User: What surface does this antibody Fv cover on the DUF2288 domain-containing protein from Denitrificimonas caeni?

Target: MSNEISDLYAQLLGQTARMSWAEIMPIFAKGMVLWVASDQDLVAVAEQIINDDKKTISALMQQKALHNLQDEQALDFQQRDPELWAVVVAPWLIVQERQNTTSH

Starting Fv: VH: QVQLQESGPGLVKPSETLSLTCAVSGYSISSDYIWGWIRQPPGKGLEWIGSIVLSVLTRYNPSLKSRVTISVDTSKNQFSLKLSSVTAADTAVYYCAGARVRRGSAINWGQGTLVTVSS VL: QSVLTQPPSVSAAPGQKVTISCSGSSSNIRNYSFSWYQQLPGTAPKLLIYDNNKRPSGIPDRFSGSKSGTSATLGITGLQTGDEADYYCGTTDGLITWVFGGGTKLEIK

A model of the two together, with the target as the first chain:
Amino acid sequence: MSNEISDLYAQLLGQTARMSWAEIMPIFAKGMVLWVASDQDLVAVAEQIINDDKKTISALMQQKALHNLQDEQALDFQQRDPELWAVVVAPWLIVQERQNTTSH
Amino acid sequence: QVQLQESGPGLVKPSETLSLTCAVSGYSISSDYIWGWIRQPPGKGLEWIGSIVLSVLTRYNPSLKSRVTISVDTSKNQFSLKLSSVTAADTAVYYCAGARVRRGSAINWGQGTLVTVSS
Amino acid sequence: QSVLTQPPSVSAAPGQKVTISCSGSSSNIRNYSFSWYQQLPGTAPKLLIYDNNKRPSGIPDRFSGSKSGTSATLGITGLQTGDEADYYCGTTDGLITWVFGGGTKLEIK
């Protein structure tokens, strides 16, 4: 099957959930939030972190597509309360903003 | 080998707060575990109450959310449940539970403690 | 919102085999990792099967699990009177939410 996904990917997909900024803020206050750019696959990034794929993770960090959530982003999220999706990869909460698409 | 033991009063009056503690041994409460509470009314099935991970990230059953607080005490290696404004419908066996984040459906159960809500 | 449906009861004679079904309501079946629990009368639930088909140490191989589509199945062969219990399927749904089936009572004749 050309569309097969790994067992780990499927597990992580099922463990991904929408979270409000109010729910995320206490984890951010402890420095435990990683941000993923909206053009990345949140679940694939989580899988790469679990698998310790240092090459891929280093590339994402150099592209600034993966890093600790910054104070400026946290203020923006607090003000806008955007659609945020998250998955736990201990000790991290990995968070991504989903873009709202207005259809016509 | 994670081990979990519930403690707290077995009798709670209506309108009061049910308060239980789970002592965790064999692992740190700050480890890669999901910690949670599940209850079972007499003769009925299992009902998830809520869970906590990363010491601060909580999720609660929507039917109970307004009345439930789960928290962690890292210094005692314990987590707790508070359920406010109880009624007879809250009479149940209460289980504390834990599962590794990567095996989140593979739950390790405490022995359970019966809490009766009665005047 | 995932819902797990189990038959309320099943029965069989000693020495026979039985299966207990667990049906999820979601159309995206690849997201389910099922577990099974045995609850003997008056005791806490005990993990029998995790990750659909894996047994923890100490669980005999006459207990087996499988997943097909959005459904999970617990198989028990060589039934013993001590197997009379309630059996629950479970999964994690969303971040850290635990979901259980309604339970199946296994009666041994």

Model: It covers a largely hydrophobic patch of strands and loops, plus neighbouring helices bearing polar side chains. Every structure and outcome here is predicted, and none is measured. H: and L: mark the antibody's heavy and light chains, and target residues have no prefix. Numbering is sequential along each chain, and the baseline is the best design so far.

User: Does arginine in place of H:Leu54 make the binder stick better?

Model: No, predicted binding is far worse. This CDR-H2 leucine rests against Met32, Val88, Ala90 and Pro91. The variant cannot be placed reliably, but a long, charged side chain probably suits that nonpolar patch poorly.

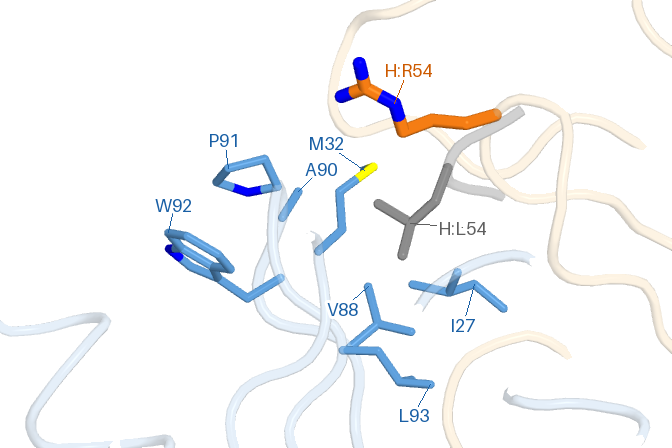
Arginine (orange) in place of H:Leu54 (gray), overlaid on the baseline pose, with target residues including Met32, Val88 and Pro91 in blue. Dashes in these pictures mark polar contacts in a single prediction; the text counts only contacts that most of the models share.

User: What affinity change is expected with serine in place of L:Gly94?

Model: A predicted decrease. The CDR-L3 glycine makes a backbone-to-backbone hydrogen bond with Gly14, whereas serine only grazes Gly14 through Ala17. L:Leu95 gains contact with Ala17, apparently too little to compensate.

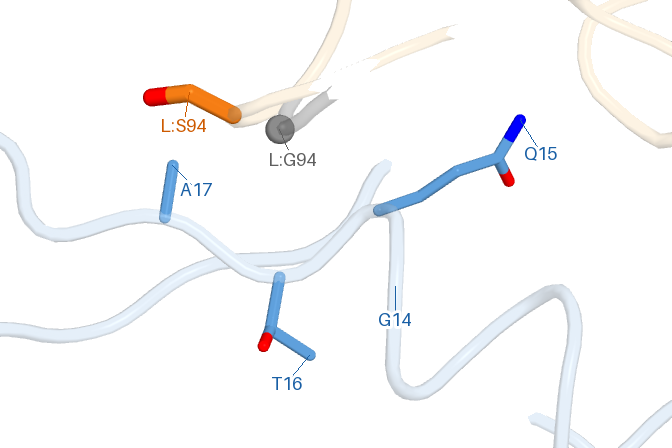
Serine in place of L:Gly94, beside Gly14 through Ala17.

User: Would leucine in place of H:Arg59, with tyrosine in place of L:Arg30, improve on the baseline?

Model: No, a large setback is predicted. H:Arg59 forms a salt bridge with Glu23 and a hydrogen bond to the Arg18 backbone, while L:Arg30 has no stable contact. No dependable pose emerges for the variant. Leucine's side chain can make neither polar interaction, a plausible cause, though the tyrosine may contribute.

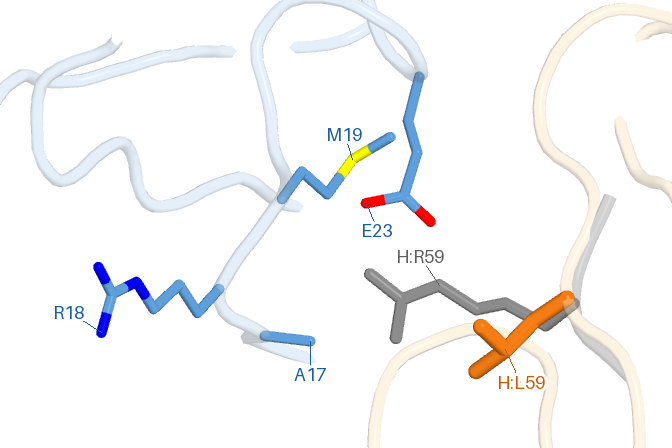
Leucine in place of H:Arg59, overlaid on the baseline pose near Arg18 and Glu23.

User: Describe how the design with asparagine in place of H:Leu54 binds.

Model: It is predicted to bind far more weakly than the baseline, and its placement is uncertain. Asparagine is uncharged and close to leucine in size, which suggests that the patch around Val88 and Pro91 needs hydrophobic contact.

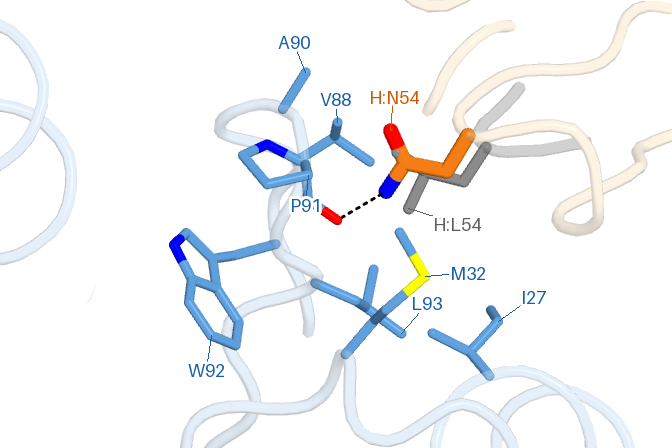
Asparagine in place of H:Leu54, with Met32, Val88 and Pro91.

User: Do isoleucine in place of H:Leu54 and valine in place of H:Leu57 strengthen binding?

Model: No, predicted binding is much worse. H:Ile54 holds none of leucine's contacts, and H:Val57 keeps Ile27 but loses Met19 and Leu93. Nearby, H:Val56 trades Lys30 for Val88 and Pro91, and H:Arg59 loses its bond to Arg18. Shape and reach seem to matter alongside hydrophobicity, though neither mutation is isolated.

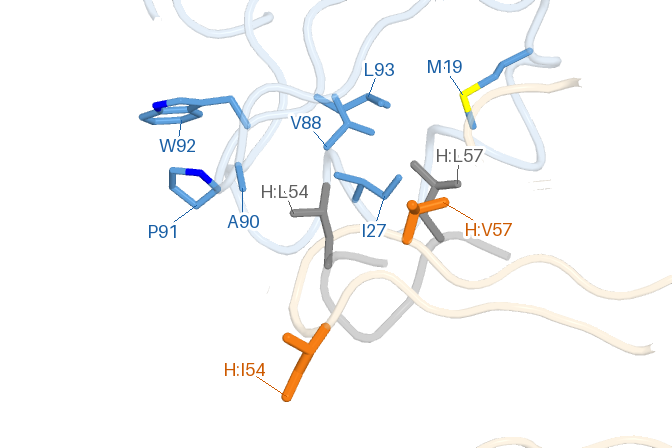
Isoleucine in place of H:Leu54 and valine in place of H:Leu57, with Met19, Ile27 and Val88.

User: How should affinity change with glutamate in place of L:Gly94?

Model: It is expected to fall. The backbone bond to Gly14 survives, so the contacts do not explain this. Taken with serine, it suggests that the position favors glycine's small size or backbone freedom.

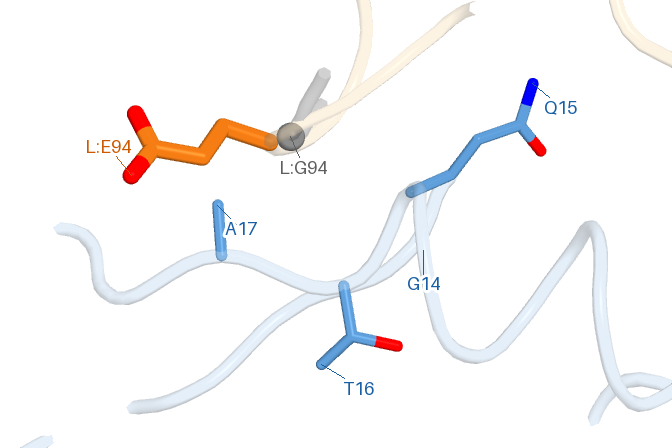
Glutamate in place of L:Gly94, beside Gly14 through Ala17.

User: Would switching to arginine in place of H:Leu57 and threonine in place of H:Val101 help?

Model: No, it is a predicted setback. H:Leu57 lies against Met19, Ile27 and Leu93, while H:Val101 touches Val88 and hydrogen-bonds to Gln15 through its own backbone. The variant sits differently: arginine contacts Phe28, bonds to its backbone and pairs with Asp71, while threonine meets Leu75. These new interactions apparently do not repay the original hydrophobic fit.

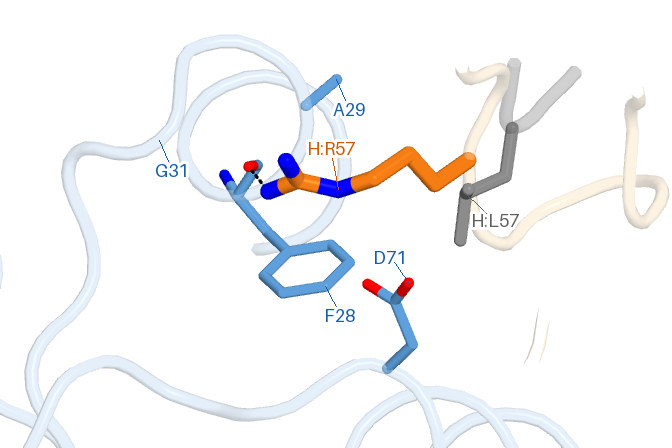
Arginine in place of H:Leu57 near Phe28 and Asp71, with the old binder overlaid on the new pose.

User: How does binding compare with isoleucine in place of H:Leu57 and glutamine in place of H:Arg102?

Model: It is modelled as tighter, and both mutations enter the baseline. Isoleucine keeps Met19, Ile27 and Leu93. In CDR-H3, glutamine retains Ile50 but drops the hydrogen bonds to Gln11 and Val88. Elsewhere, L:Lys54 gains a salt bridge with Asp7 and L:Thr92 meets Gln15, while H:Leu54 loses Met32 and H:Val56 loses Lys30. The benefit may come from this wider resettling, and neither mutation can be credited alone.

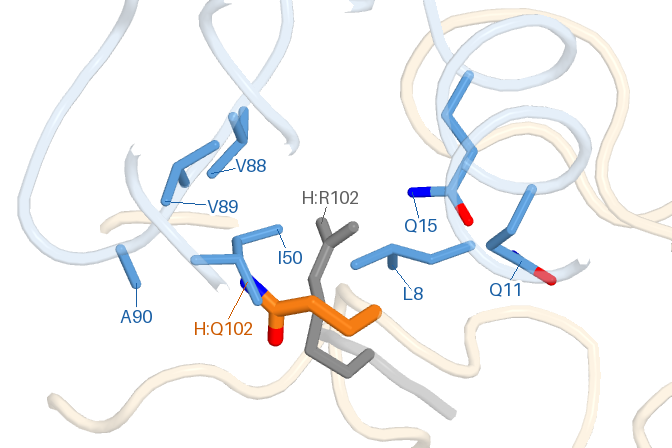
Glutamine in place of H:Arg102, with Gln11, Ile50 and Val88.

User: Does leucine in place of L:Tyr32 give a better grip?

Model: Yes, predicted binding improves, and the leucine is kept. Neither residue holds a lasting target contact from this CDR-L1 position, so the effect may be indirect. L:Asn31 now touches Gly14, and L:Leu95 meets Ala17 and bonds through its backbone to Gln15, although the Asp7 salt bridge disappears.

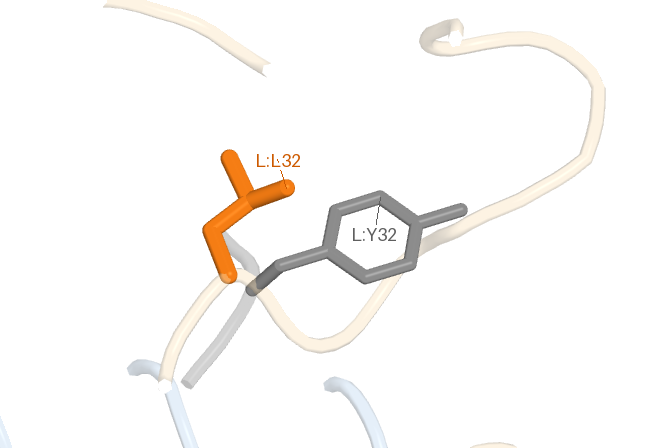
Leucine in place of L:Tyr32, with no target residue close enough to draw.

User: What is the expected affinity change for leucine in place of H:Ile107?

Model: None to speak of, so the baseline stands. Neither side chain engages the target consistently, and exchanging similar hydrophobic residues here in CDR-H3 probably disturbs little.

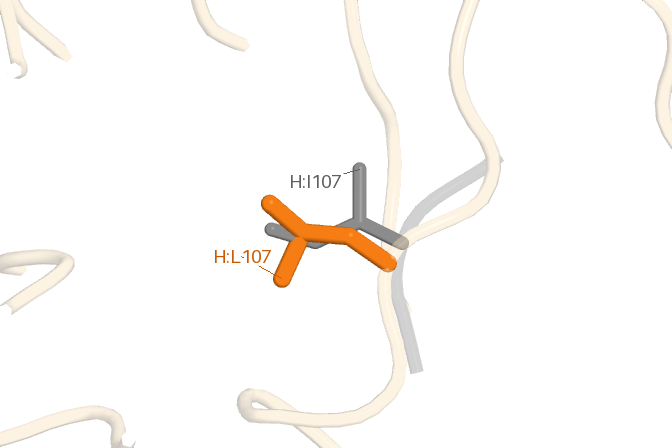
Leucine in place of H:Ile107, with no target residue within drawing range.

User: Would glycine in place of L:Asn31 plus valine in place of L:Thr92 be an improvement?

Model: No, it is predicted to be a lateral move, and neither is kept. Asparagine contacts Gln11 and Gly14, whereas glycine only brushes Gly14. Valine, similar in shape to threonine, preserves the contact with Gln15.

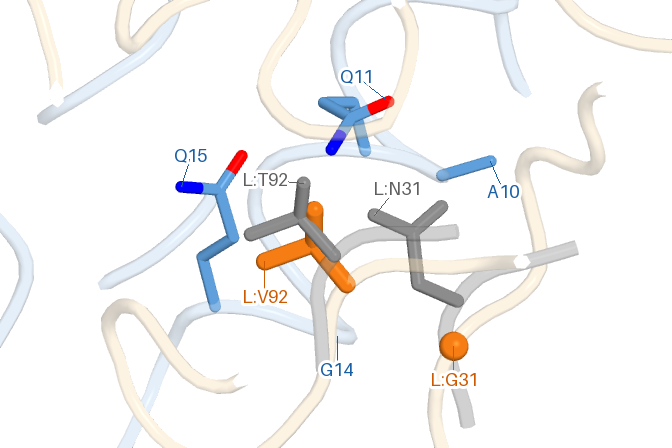
Glycine in place of L:Asn31 and valine in place of L:Thr92, near Gln11, Gly14 and Gln15.

User: Describe binding with glycine in place of both H:Ala106 and L:Asn31.

Model: It is computed to be tighter, making this the new baseline. Position H:106 has no persistent contact either way, and L:Gly31 again just skims Gly14. H:Gln102 now nestles against Leu8, Gln11 and Leu12, although its backbone bond to Gln11 goes, as does that of L:Leu95 to Gln15. Smaller residues may let CDR-H3 settle against the helix. The preceding design hints that H:Gly106 matters, but does not isolate it.

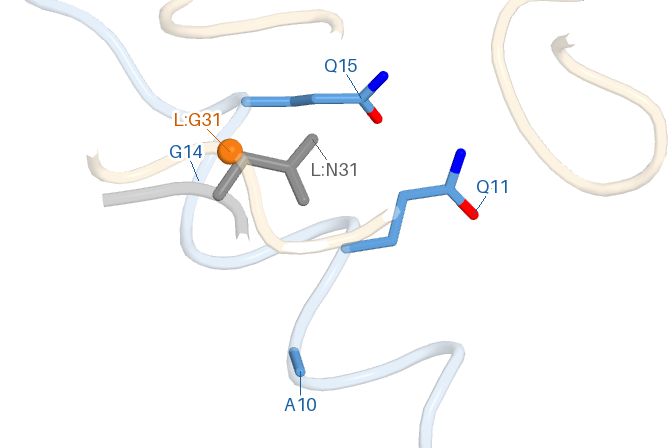
Glycine in place of L:Asn31, with Ala10, Gln11, Gly14 and Gln15.

User: Does glutamate in place of H:Asp32 make the binder hold better?

Model: No, predicted binding stays about level, and aspartate remains. Both acids in CDR-H1 scarcely reach Ala90, which offers no charge to pair with. H:Val101 adds a backbone bond to Gln11 without evident benefit.

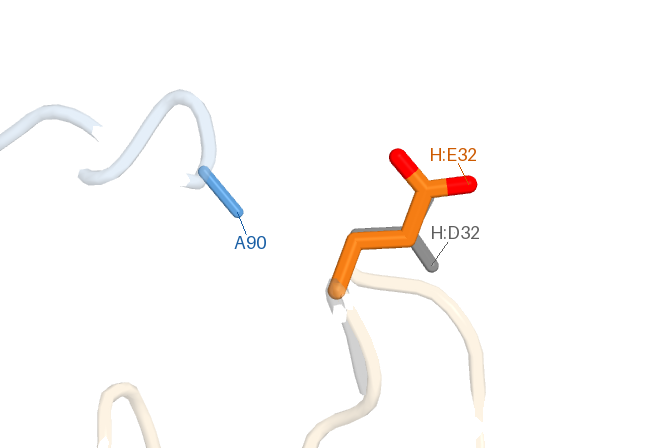
Glutamate in place of H:Asp32, beside Ala90.

User: What happens to expected affinity with threonine in place of H:Val53 and asparagine in place of L:Gly94?

Model: A large decrease is predicted. Threonine keeps the Val88 contact and asparagine the Gly14 bond. L:Leu32 gains Gly14 and L:Leu95 a backbone bond with Gln15, but H:Gln102 loses Leu8, Gln11 and a hydrogen bond to Gln15. This fits a preference for L:Gly94, though a hydroxyl beside nonpolar Val88 could also cost something.

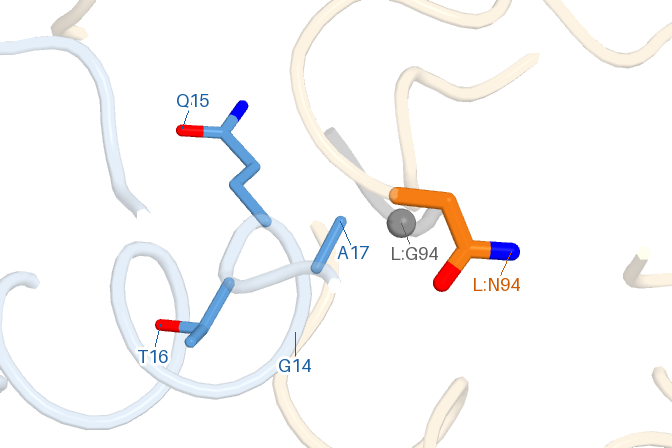
Asparagine in place of L:Gly94, beside Gly14 through Ala17.

User: Would isoleucine in place of H:Val101 and valine in place of L:Leu95 beat the baseline?

Model: No, the prediction is a step back. Isoleucine preserves the Gln15 bond and Val88 contact. L:Val95 keeps Ala17 and Met19 but no longer reaches Val88. Its shorter side chain is a likely cause, although the extra bulk at H:101 cannot be excluded.

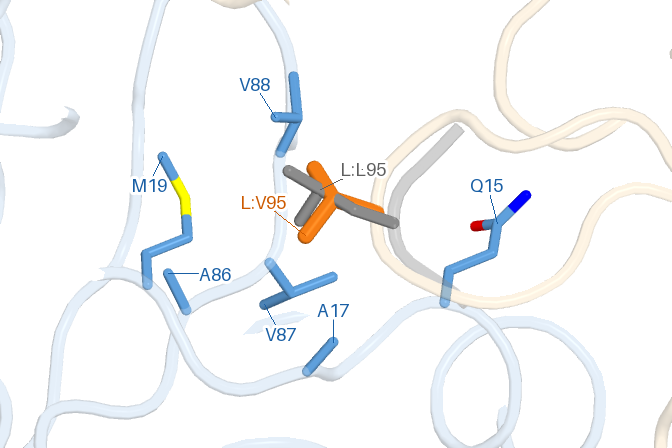
Valine in place of L:Leu95, with Ala17, Met19 and Val88.

User: Which design is best overall, and what does this target want from a binder?

Model: The best carries H:Ile57, H:Gln102, H:Gly106, L:Gly31 and L:Leu32, and is predicted to bind far better than the start, with a confidently modelled interface.

Its sequence: VH: QVQLQESGPGLVKPSETLSLTCAVSGYSISSDYIWGWIRQPPGKGLEWIGSIVLSVITRYNPSLKSRVTISVDTSKNQFSLKLSSVTAADTAVYYCAGARVQRGSGINWGQGTLVTVSS VL: QSVLTQPPSVSAAPGQKVTISCSGSSSNIRGLSFSWYQQLPGTAPKLLIYDNNKRPSGIPDRFSGSKSGTSATLGITGLQTGDEADYYCGTTDGLITWVFGGGTKLEIK

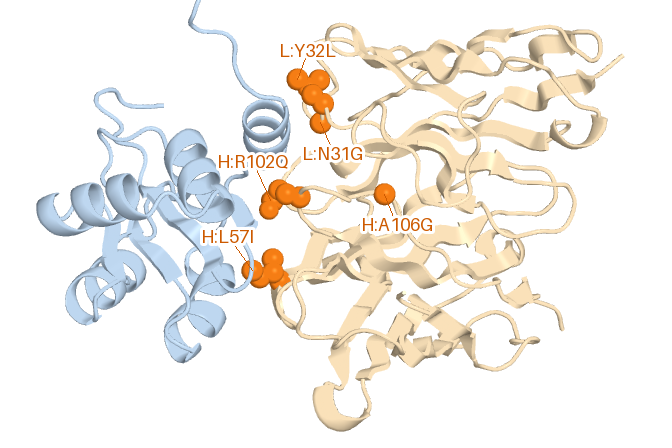
The whole final complex, with the target pale blue, the binder pale orange and side chains that differ from the start as orange spheres.

The predictions favor well-fitting aliphatic side chains over the hydrophobic patch. H:Leu54 covers Ile27, Val88, Ala90 and Pro91, and isoleucine or leucine at H:57 spans Met19, Ile27 and Leu93. H:Val53, H:Val101 and L:Leu95 converge on Val88.

Around that patch they favor matched polar groups: H:Arg59 paired with Glu23, and L:Gly94 bonded backbone to backbone with Gly14. In the best design, H:Gln102 lies along Leu8, Gln11, Leu12 and Ile50 while bonding to Gln15 and the Val88 backbone, and H:Arg103 and H:Ser105 bond to Gln11.

They argue against polar or charged residues at H:54 and against adding a side chain at L:94. Less certainly, because those mutations come in pairs, they also discourage removing H:Arg59, branching H:54 nearer the backbone, putting a charge at H:57, or shortening H:57 or L:95 to valine.